Nanobody designs against a bacterial type II toxin-antitoxin system VapC family toxin

Target sequence: MPEIFVDTVAWIALVNTRDSLHEKAKEVFANLRRRNYQFVTTEFVFLEFANALSAPDFRAKAAIFIEGLRKSAEIEIIPASSELFRLGFELYKNRSDKEWSIVDCISFIVMEEMKISEAFTEDHHFEQAGFIKLL

Starting nanobody, numbered sequentially like the target: QVQLVETGGGLVQPGGSLRLSCTASGFYIRFYDMTWYRQAPGKQRELVAVINMAGDKTNYTDSVRGRFTISRDNTKNMVYLQMNSLKPEDTAVYYCNVKGGDSWGQGTQVTVSS

In silico complex, binder last:
């Protein structure tokens, strides 16, 4: 079963109908579902997602979306852990030549550990880290 | 815990060859540019070679260019230094590290003597 990592920007694009990437994100997601992809994300990504959608107008929608993903068999959510934070933070600290956020760094660690090469994102940082982006 | 272990040093005659290995544990070298340094007795540690994450860009100090080759195997979490046409002035303890890293292993001794 092929696996793809899903980044914050993709979740935002899927939930927010006004996002400039909304229609493309829907098309990519539907195509990947038809191809029986397993979607992998993290609680750190969900933290970033929820923070971005904190306004009262978006908060309920974000919560319903996360709860729906948590019930979906095709979505694997990697729990936050001190070990993932430690590995991601070491990468963040030691690649001071890059603009990689700590959430990006944690995502890169998860992708390496799970041998996932593809990321559902438009963020070029994933390409810089040696991954294939699909948005 | 982050650890770098250098192996492959030894005694060799001038003109000989050695291949050094560096095994990393506790982190993934895939996300780092990697380096070899060396330190001769009574001298400061000096950069010898660097290789980028992808492995397609390398650079060397002038005294080893054309004789030494740095390489990496990200799936094994290892870095290598192929040393050819060795000279007595290459005698040193050799260390690997992440670029900009401040944590050092024990190194591996290379001795070139006739």
């Amino acid at each position: 079963m092929p696996e793809i990592f899903v980044d914050t920007v993709a979740w935002i694009a899927l939930v927010n109908t006004r996002d400039s990437l909304h229609e493309k994100a829907k098309e990519v997601f539907a195509n990947l579902r038809r191809r029986n992809y397993q979607f992998v994300t993290t609680e750190f990504v969900f933290l970033e997602f929820a923070n971005a959608l904190s306004a009262p107008d978006f908060r309920a929608k974000a919560a319903i979306f996360i709860e729906g993903l948590r019930k979906s068999a095709e979505i694997e959510i990697i729990p936050a852990s001190s070990e993932l934070f430690r590995l991601g933070f070491e990468l963040y600290k030691n690649r001071s030549d890059k603009e990689w956020s700590i959430v990006d760094c944690i995502s890169f660690i998860v992708m390496e550990e799970m041998k996932i090469s593809e990321a559902f994102t438009e963020d070029h940082h994933f390409e810089q880290a040696g991954f294939i982006k699909l948005l | 815990q982050v650890q770098l272990v250098e192996t492959g040093g030894g005694l060799v005659q001038p003109g000989g060859s050695l291949r050094l290995s560096c095994t990393a544990s506790g982190f993934y070298i895939r996300f780092y540019d990697m380096t070899w340094y060396r330190q001769a007795p009574g001298k400061q540690r000096e950069l010898v070679a660097v290789i980028n994450m992808a492995g397609d860009k390398t650079n060397y100090t002038d005294s080893v260019r054309g004789r030494f080759t740095i390489s990496r195997d990200n799936t094994k979490n290892m870095v290598y230094l192929q040393m050819n046409s060795l000279k007595p002035e290459d005698t040193a303890v050799y260390y690997c590290n992440v670029k900009g890293g401040d944590s050092w292993g024990q190194g591996t001794q290379v001795t070139v003597s006739s």

All structures and changes in binding reported here are computed predictions, not measurements.

1. Problem: The starting nanobody is the incumbent, the best design so far. Its CDR1 residue R30 forms a salt bridge with the target's E112, hydrogen-bonds to the G130 backbone and touches F131. Y32 lies against the target's L91, N94 and R95, and M53 in CDR2 against W100 and A129. Indicate whether R30T, Y32M and M53Y together raise, lower or preserve predicted binding. Solution: They lower it sharply, and the incumbent stays. No reliable pose emerges. Losing the salt bridge may matter, but the three changes cannot be separated.

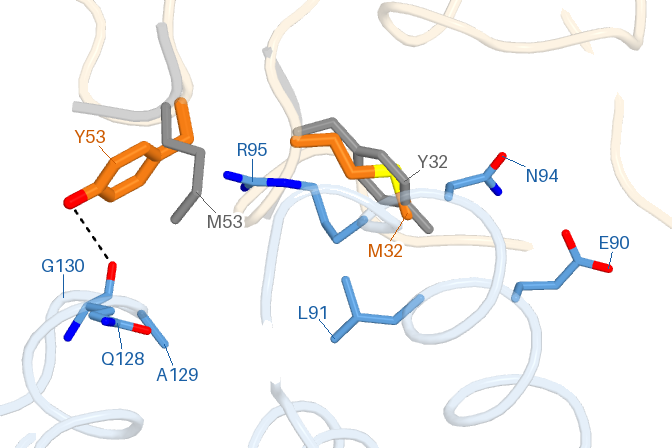
Y32M and M53Y near the target's L91, N94, R95 and A129, with old side chains gray, new ones orange and target residues blue. Throughout, dashed lines are the polar contacts of just the one model drawn; the discussion ignores those that don't recur across predictions.

2. Problem: Quick sanity check on Y32W alone, which enlarges the ring resting on the target's L91, N94 and R95: predicted gain, loss or wash? Solution: Loss. The complex cannot be modelled with confidence, so the cause is uncertain, though tryptophan may be too bulky here. Y32 stays.

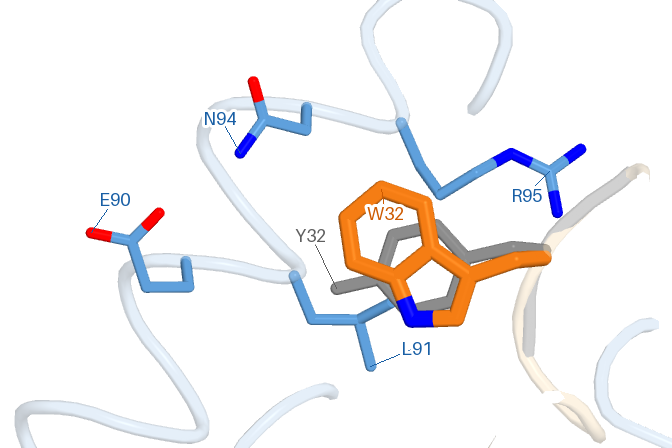
Y32W beside the target's E90, L91, N94 and R95.

3. Problem: In CDR1, G26 grazes the target's R86 and L87, Y32 meets L91, N94 and R95, and D33 has no steady partner. What do G26R, Y32Q and D33E do to the predicted strength of the complex? Solution: They strengthen it, and this design becomes the incumbent. R26 rests against the target's R86 and makes a backbone hydrogen bond to it, despite their like charges. Q32 contacts R95, E33 just reaches it, and the nanobody's framework residue V2 now meets E90. No single change can take the credit.

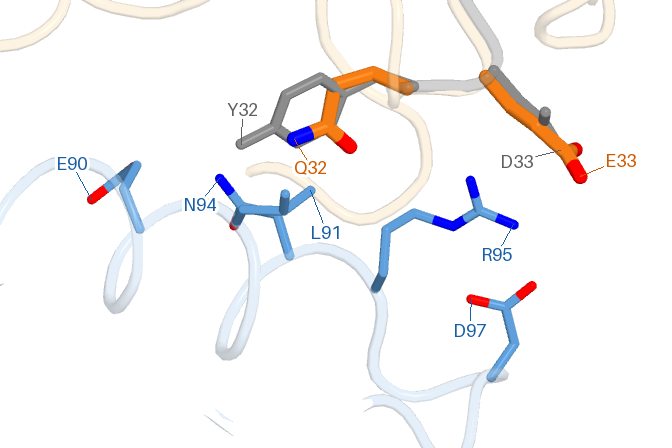
Y32Q and D33E near the target's N94, R95 and D97.

4. Problem: The incumbent's R30 touches the target's E112 and F131 and pairs its charge with E112. Does R30I improve predicted binding, or is it a liability? Solution: It's a liability, and R30 stays. I30 still touches E112, but the salt bridge and the F131 contact disappear, although the nanobody's F31 picks up the target's I109. A hydrocarbon side chain probably makes a poor neighbor for the carboxylate.

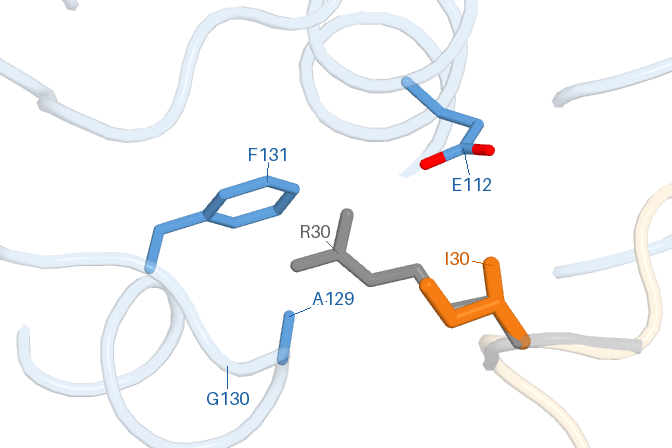
R30I beside the target's E112 and F131.

5. Problem: Y28 in CDR1 lies across the target's L87, I109, E112 and E113, and hydrogen-bonds to E113. Is Y28F predicted to be harmful or helpful? Solution: Harmful, apparently, so Y28 stays. F28 keeps I109, E112 and E113 as neighbors but loses the hydrogen bond and the L87 contact. Only the hydroxyl is removed, which suggests that its bond to E113 is valuable.

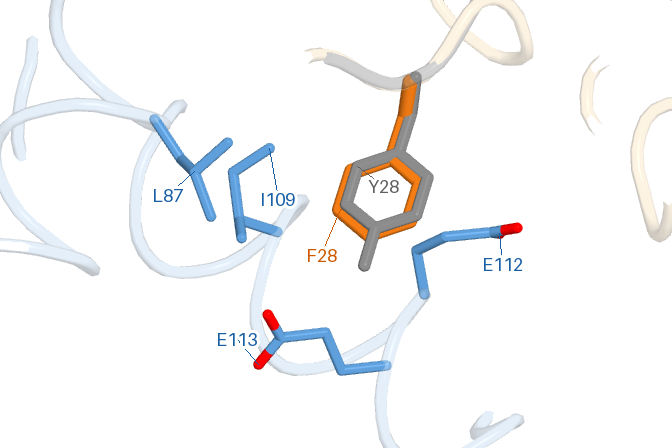
Y28F among the target's L87, I109, E112 and E113.

6. Problem: In CDR1, R26 contacts and hydrogen-bonds to the target's R86, F27 brushes L87, and Q32 leans on R95. Does the R26P, F27V, Q32R variant represent an improvement in predicted binding? Solution: No, a large regression, with no trustworthy pose. Proline could distort the loop, and R32 could repel the target's R95, but neither effect is isolated. The incumbent stands.

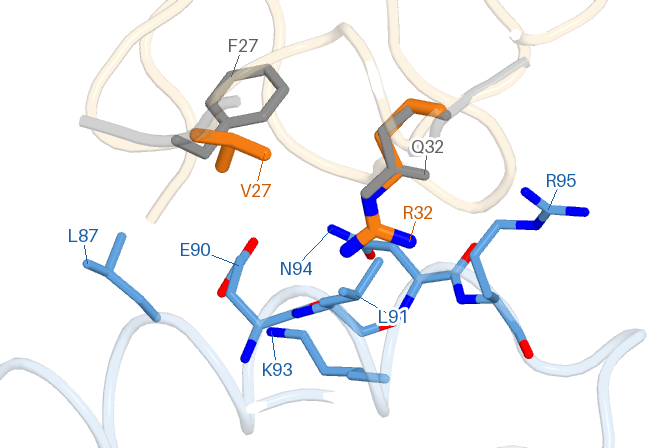
Q32R and F27V, laid onto the earlier design's pose, near the target's L87, N94 and R95.

7. Problem: The nanobody's R30 holds the target's E112 and F131. F31, next in CDR1, nestles among L91, F108, E112, A129 and F131, with a backbone hydrogen bond to R95. V98 in CDR3 has no steady contact. Indicate whether R30V, F31K and V98N raise, lower or preserve predicted binding. Solution: They lower it greatly, and none is kept. The placement of the nanobody becomes uncertain. Removing a salt bridge and putting a charge into a largely hydrophobic pocket are both plausible causes.

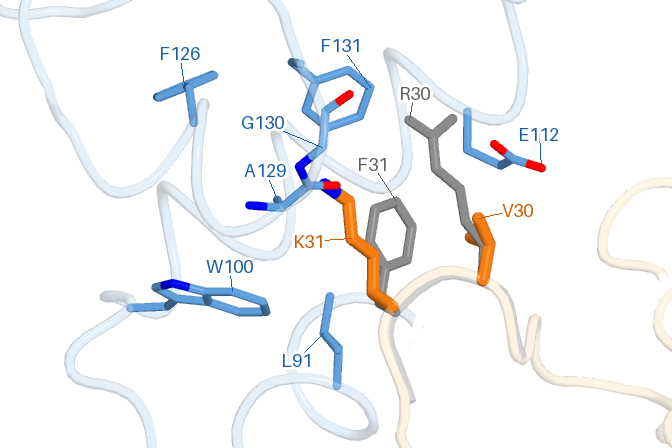
F31K and R30V, laid onto the earlier design's pose, near the target's L91, E112 and F131.

8. Problem: Quick sanity check on R30H, replacing the arginine that pairs with the target's E112 and touches F131: predicted gain, loss or wash? Solution: A large loss, so R30 remains. H30 touches E112 and hydrogen-bonds to it, but makes neither the salt bridge nor the F131 contact. Histidine is shorter and mostly uncharged, so the site seems to need arginine's reach and charge more than polarity alone.

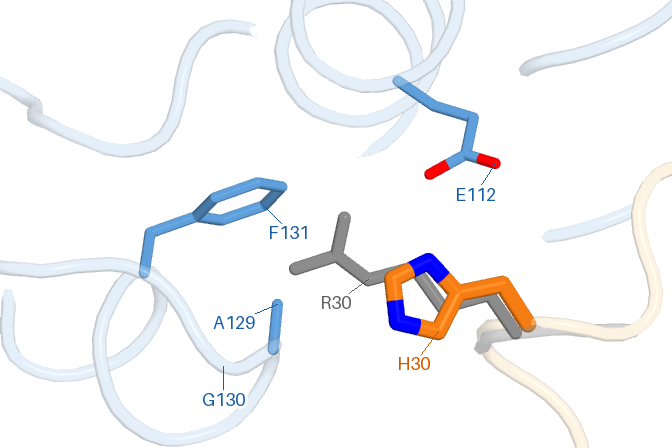
R30H beside the target's E112 and F131.

9. Problem: The nanobody's F31 fills the pocket lined by the target's L91, F108, E112, A129 and F131. What does F31L do to the predicted strength of the complex? Solution: It weakens it, and F31 stays. L31 keeps its backbone bond to R95 but no longer reaches A129 or F131. The nanobody's R30 gains a hydrogen bond to the A129 backbone, while V2 loses E90, Y28 loses I109, and R26 loses its bond to R86. Leucine probably underfills the pocket.

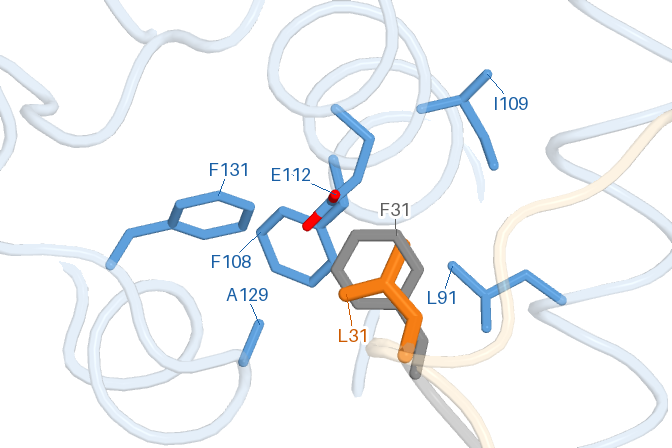
F31L among the target's L91, F108, A129 and F131.

10. Problem: The incumbent's E33 only skims the target's R95. Does E33D, which restores the starting residue, improve predicted binding, or is it a liability? Solution: It improves it, giving a new incumbent. D33 also only skims R95, so its own contacts do not explain the gain. Elsewhere, the nanobody's F31 adds the target's I109 and V98 meets N94, perhaps because the shorter side chain lets the loops settle differently.

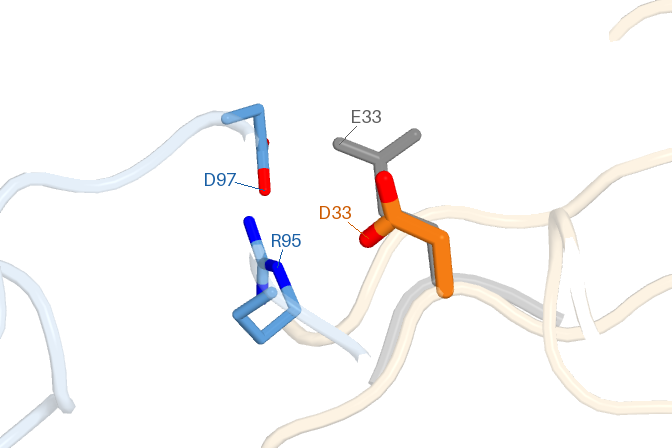
E33D near the target's R95 and D97.

11. Problem: With D33 in place, the nanobody's R30 still pairs with the target's E112 and touches F131. Is R30I predicted to be harmful or helpful in this setting? Solution: Very harmful, apparently, and it is dropped. I30 retains only a contact with E112. As with histidine, the likely cost is the lost charge pair and the lost reach to F131.

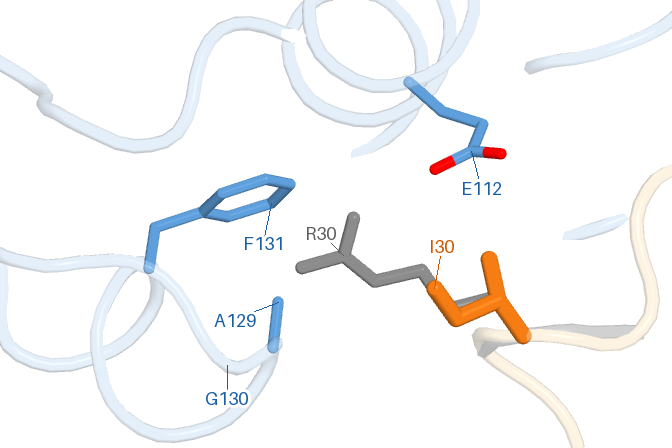
R30I near the target's E112, G130 and F131.

12. Problem: The incumbent's Y28 still spans the target's L87, I109, E112 and E113, with a hydrogen bond to E113. Does the Y28F variant now represent an improvement in predicted binding? Solution: No, a regression, so tyrosine stays. F28 again gives up the hydrogen bond and L87, and the nanobody's V2 and R26 no longer rest against the target's E90 and R86. The hydroxyl may help position this whole end of the interface.

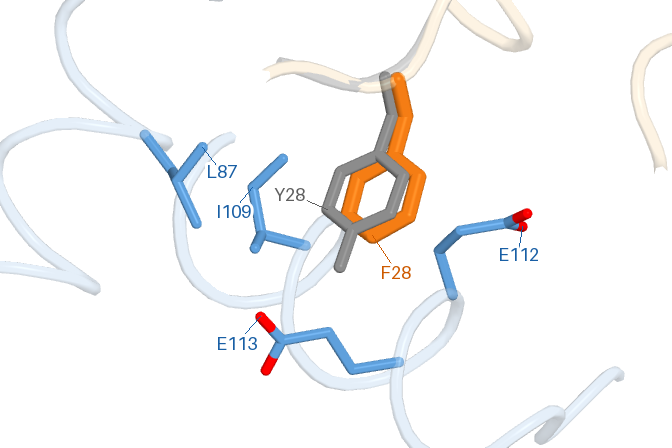
Y28F beside the target's L87, I109 and E113.

13. Problem: The incumbent's Q32 sits loosely near the target's E90, L91, N94 and R95. Indicate whether Q32E raises, lowers or preserves predicted binding. Solution: It raises it, and this design takes over as incumbent. E32 settles against the target's N94 and hydrogen-bonds to it, while the nanobody's D33 gains a salt bridge with R95. A carboxylate is a strong hydrogen-bond acceptor, and the extra negative charge probably suits the neighborhood of R95.

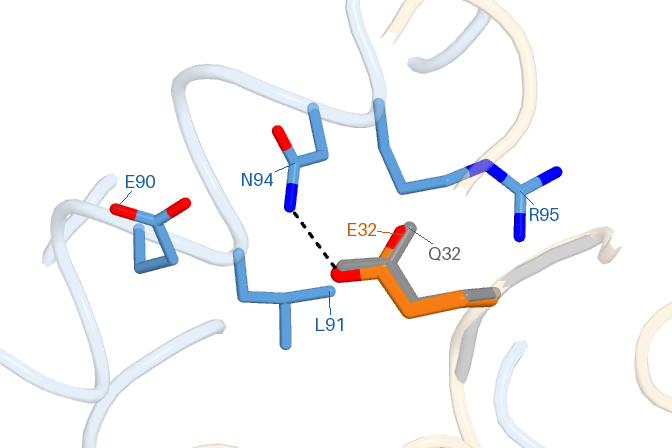
Q32E beside the target's E90, L91, N94 and R95.

14. Problem: The nanobody's F31 occupies its pocket, now including the target's I109, while M53 touches A129 and V98 touches N94. Quick sanity check on F31W, M53T and V98I together: predicted gain, loss or wash? Solution: A large loss, and the incumbent stands. W31 trades I109 for W100 and hydrogen-bonds to the A129 backbone. T53 leaves A129 and only grazes R95, and I98 hardly reaches N94. The nanobody's R30 gains a bond to the G130 backbone but fits less closely against E112, and D33 loses its salt bridge. New hydrogen bonds apparently do not offset these losses, though no one change can be blamed.

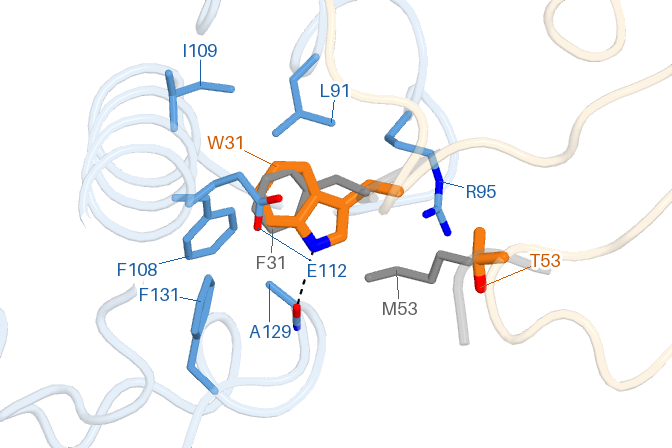
F31W and M53T near the target's L91, R95, F108, A129 and F131.

15. Problem: The nanobody's F31 is surrounded by the target's L91, F108, I109, E112, A129 and F131. What does F31K alone do to the predicted strength of the complex? Solution: It weakens it severely, and F31 is retained. No dependable pose is found. Even with E112 nearby, lysine probably pays heavily for burying its charge and cannot fill the space as the ring does.

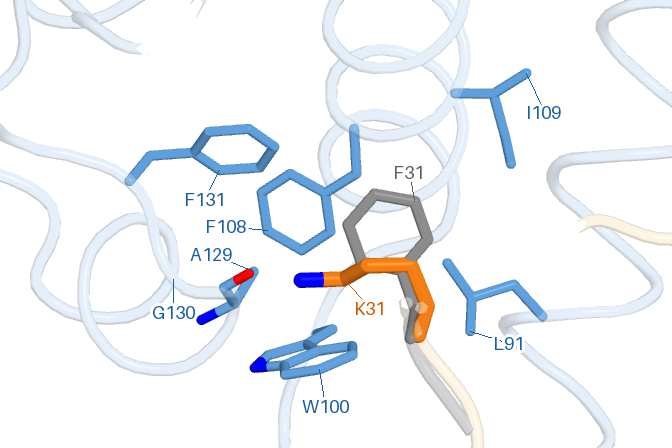
F31K, laid onto the earlier design's pose, among the target's L91, F108, I109 and F131.

16. Problem: F27 in CDR1 makes only glancing contact with the target's L87. Does F27W improve predicted binding, or is it a liability? Solution: It's a serious liability, so F27 stays. W27 merely brushes L87, E90 and N94. The nanobody's R30 gains a bond to the A129 backbone, but Y28 loses its bond to E113 and V98 loses N94. The larger ring may shift the loop and displace more useful neighbors.

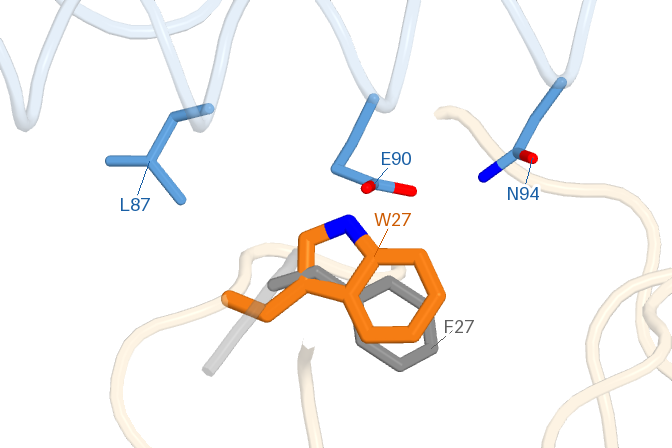
F27W near the target's L87, E90 and N94.

17. Problem: M53 in CDR2 rests on the target's A129. Is M53I predicted to be harmful or helpful? Solution: Very harmful, apparently, and M53 is kept. I53 leaves A129 and only skims R95 and Q128. The nanobody's V98 loses N94, although R30 gains a bond to the A129 backbone. Like threonine, isoleucine is shorter and branched near the backbone, so it probably lacks methionine's flexible reach.

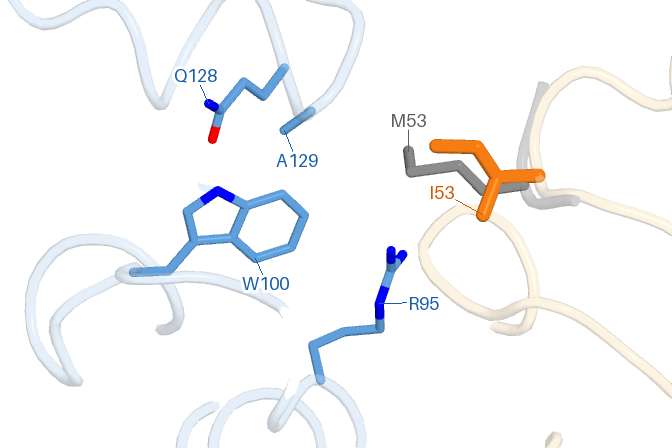
M53I near the target's R95, W100, Q128 and A129.

The best overall is design 13, which differs from the start by G26R and Y32E. It is predicted to bind far better than the starting nanobody, with moderate confidence in the modelled interface.

Final sequence: QVQLVETGGGLVQPGGSLRLSCTASRFYIRFEDMTWYRQAPGKQRELVAVINMAGDKTNYTDSVRGRFTISRDNTKNMVYLQMNSLKPEDTAVYYCNVKGGDSWGQGTQVTVSS

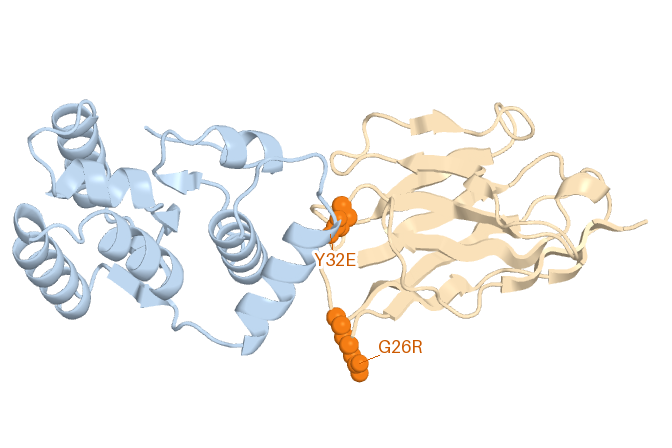
The whole final complex, with the target pale blue, the nanobody pale orange and the side chains that differ from the start as orange spheres.

The predictions favor an interface carried mainly by CDR1. The nanobody needs phenylalanine at 31 for the pocket around the target's L91, F108, I109, A129 and F131, arginine at 30 to pair with E112, and tyrosine at 28 to hydrogen-bond to E113. They also favor glutamate at 32 for the target's N94, aspartate at 33 for R95 despite the nearby D97, and methionine at 53 to reach A129. The nanobody's R26, V2 and V98 add contacts with the target's R86, E90 and N94, respectively, though their separate value is untested.

The predictions disfavor removing the charge at 30 or the hydroxyl at 28, placing a smaller or charged side chain at 31, using tryptophan at 27 or 32, and putting a short, branched residue at 53.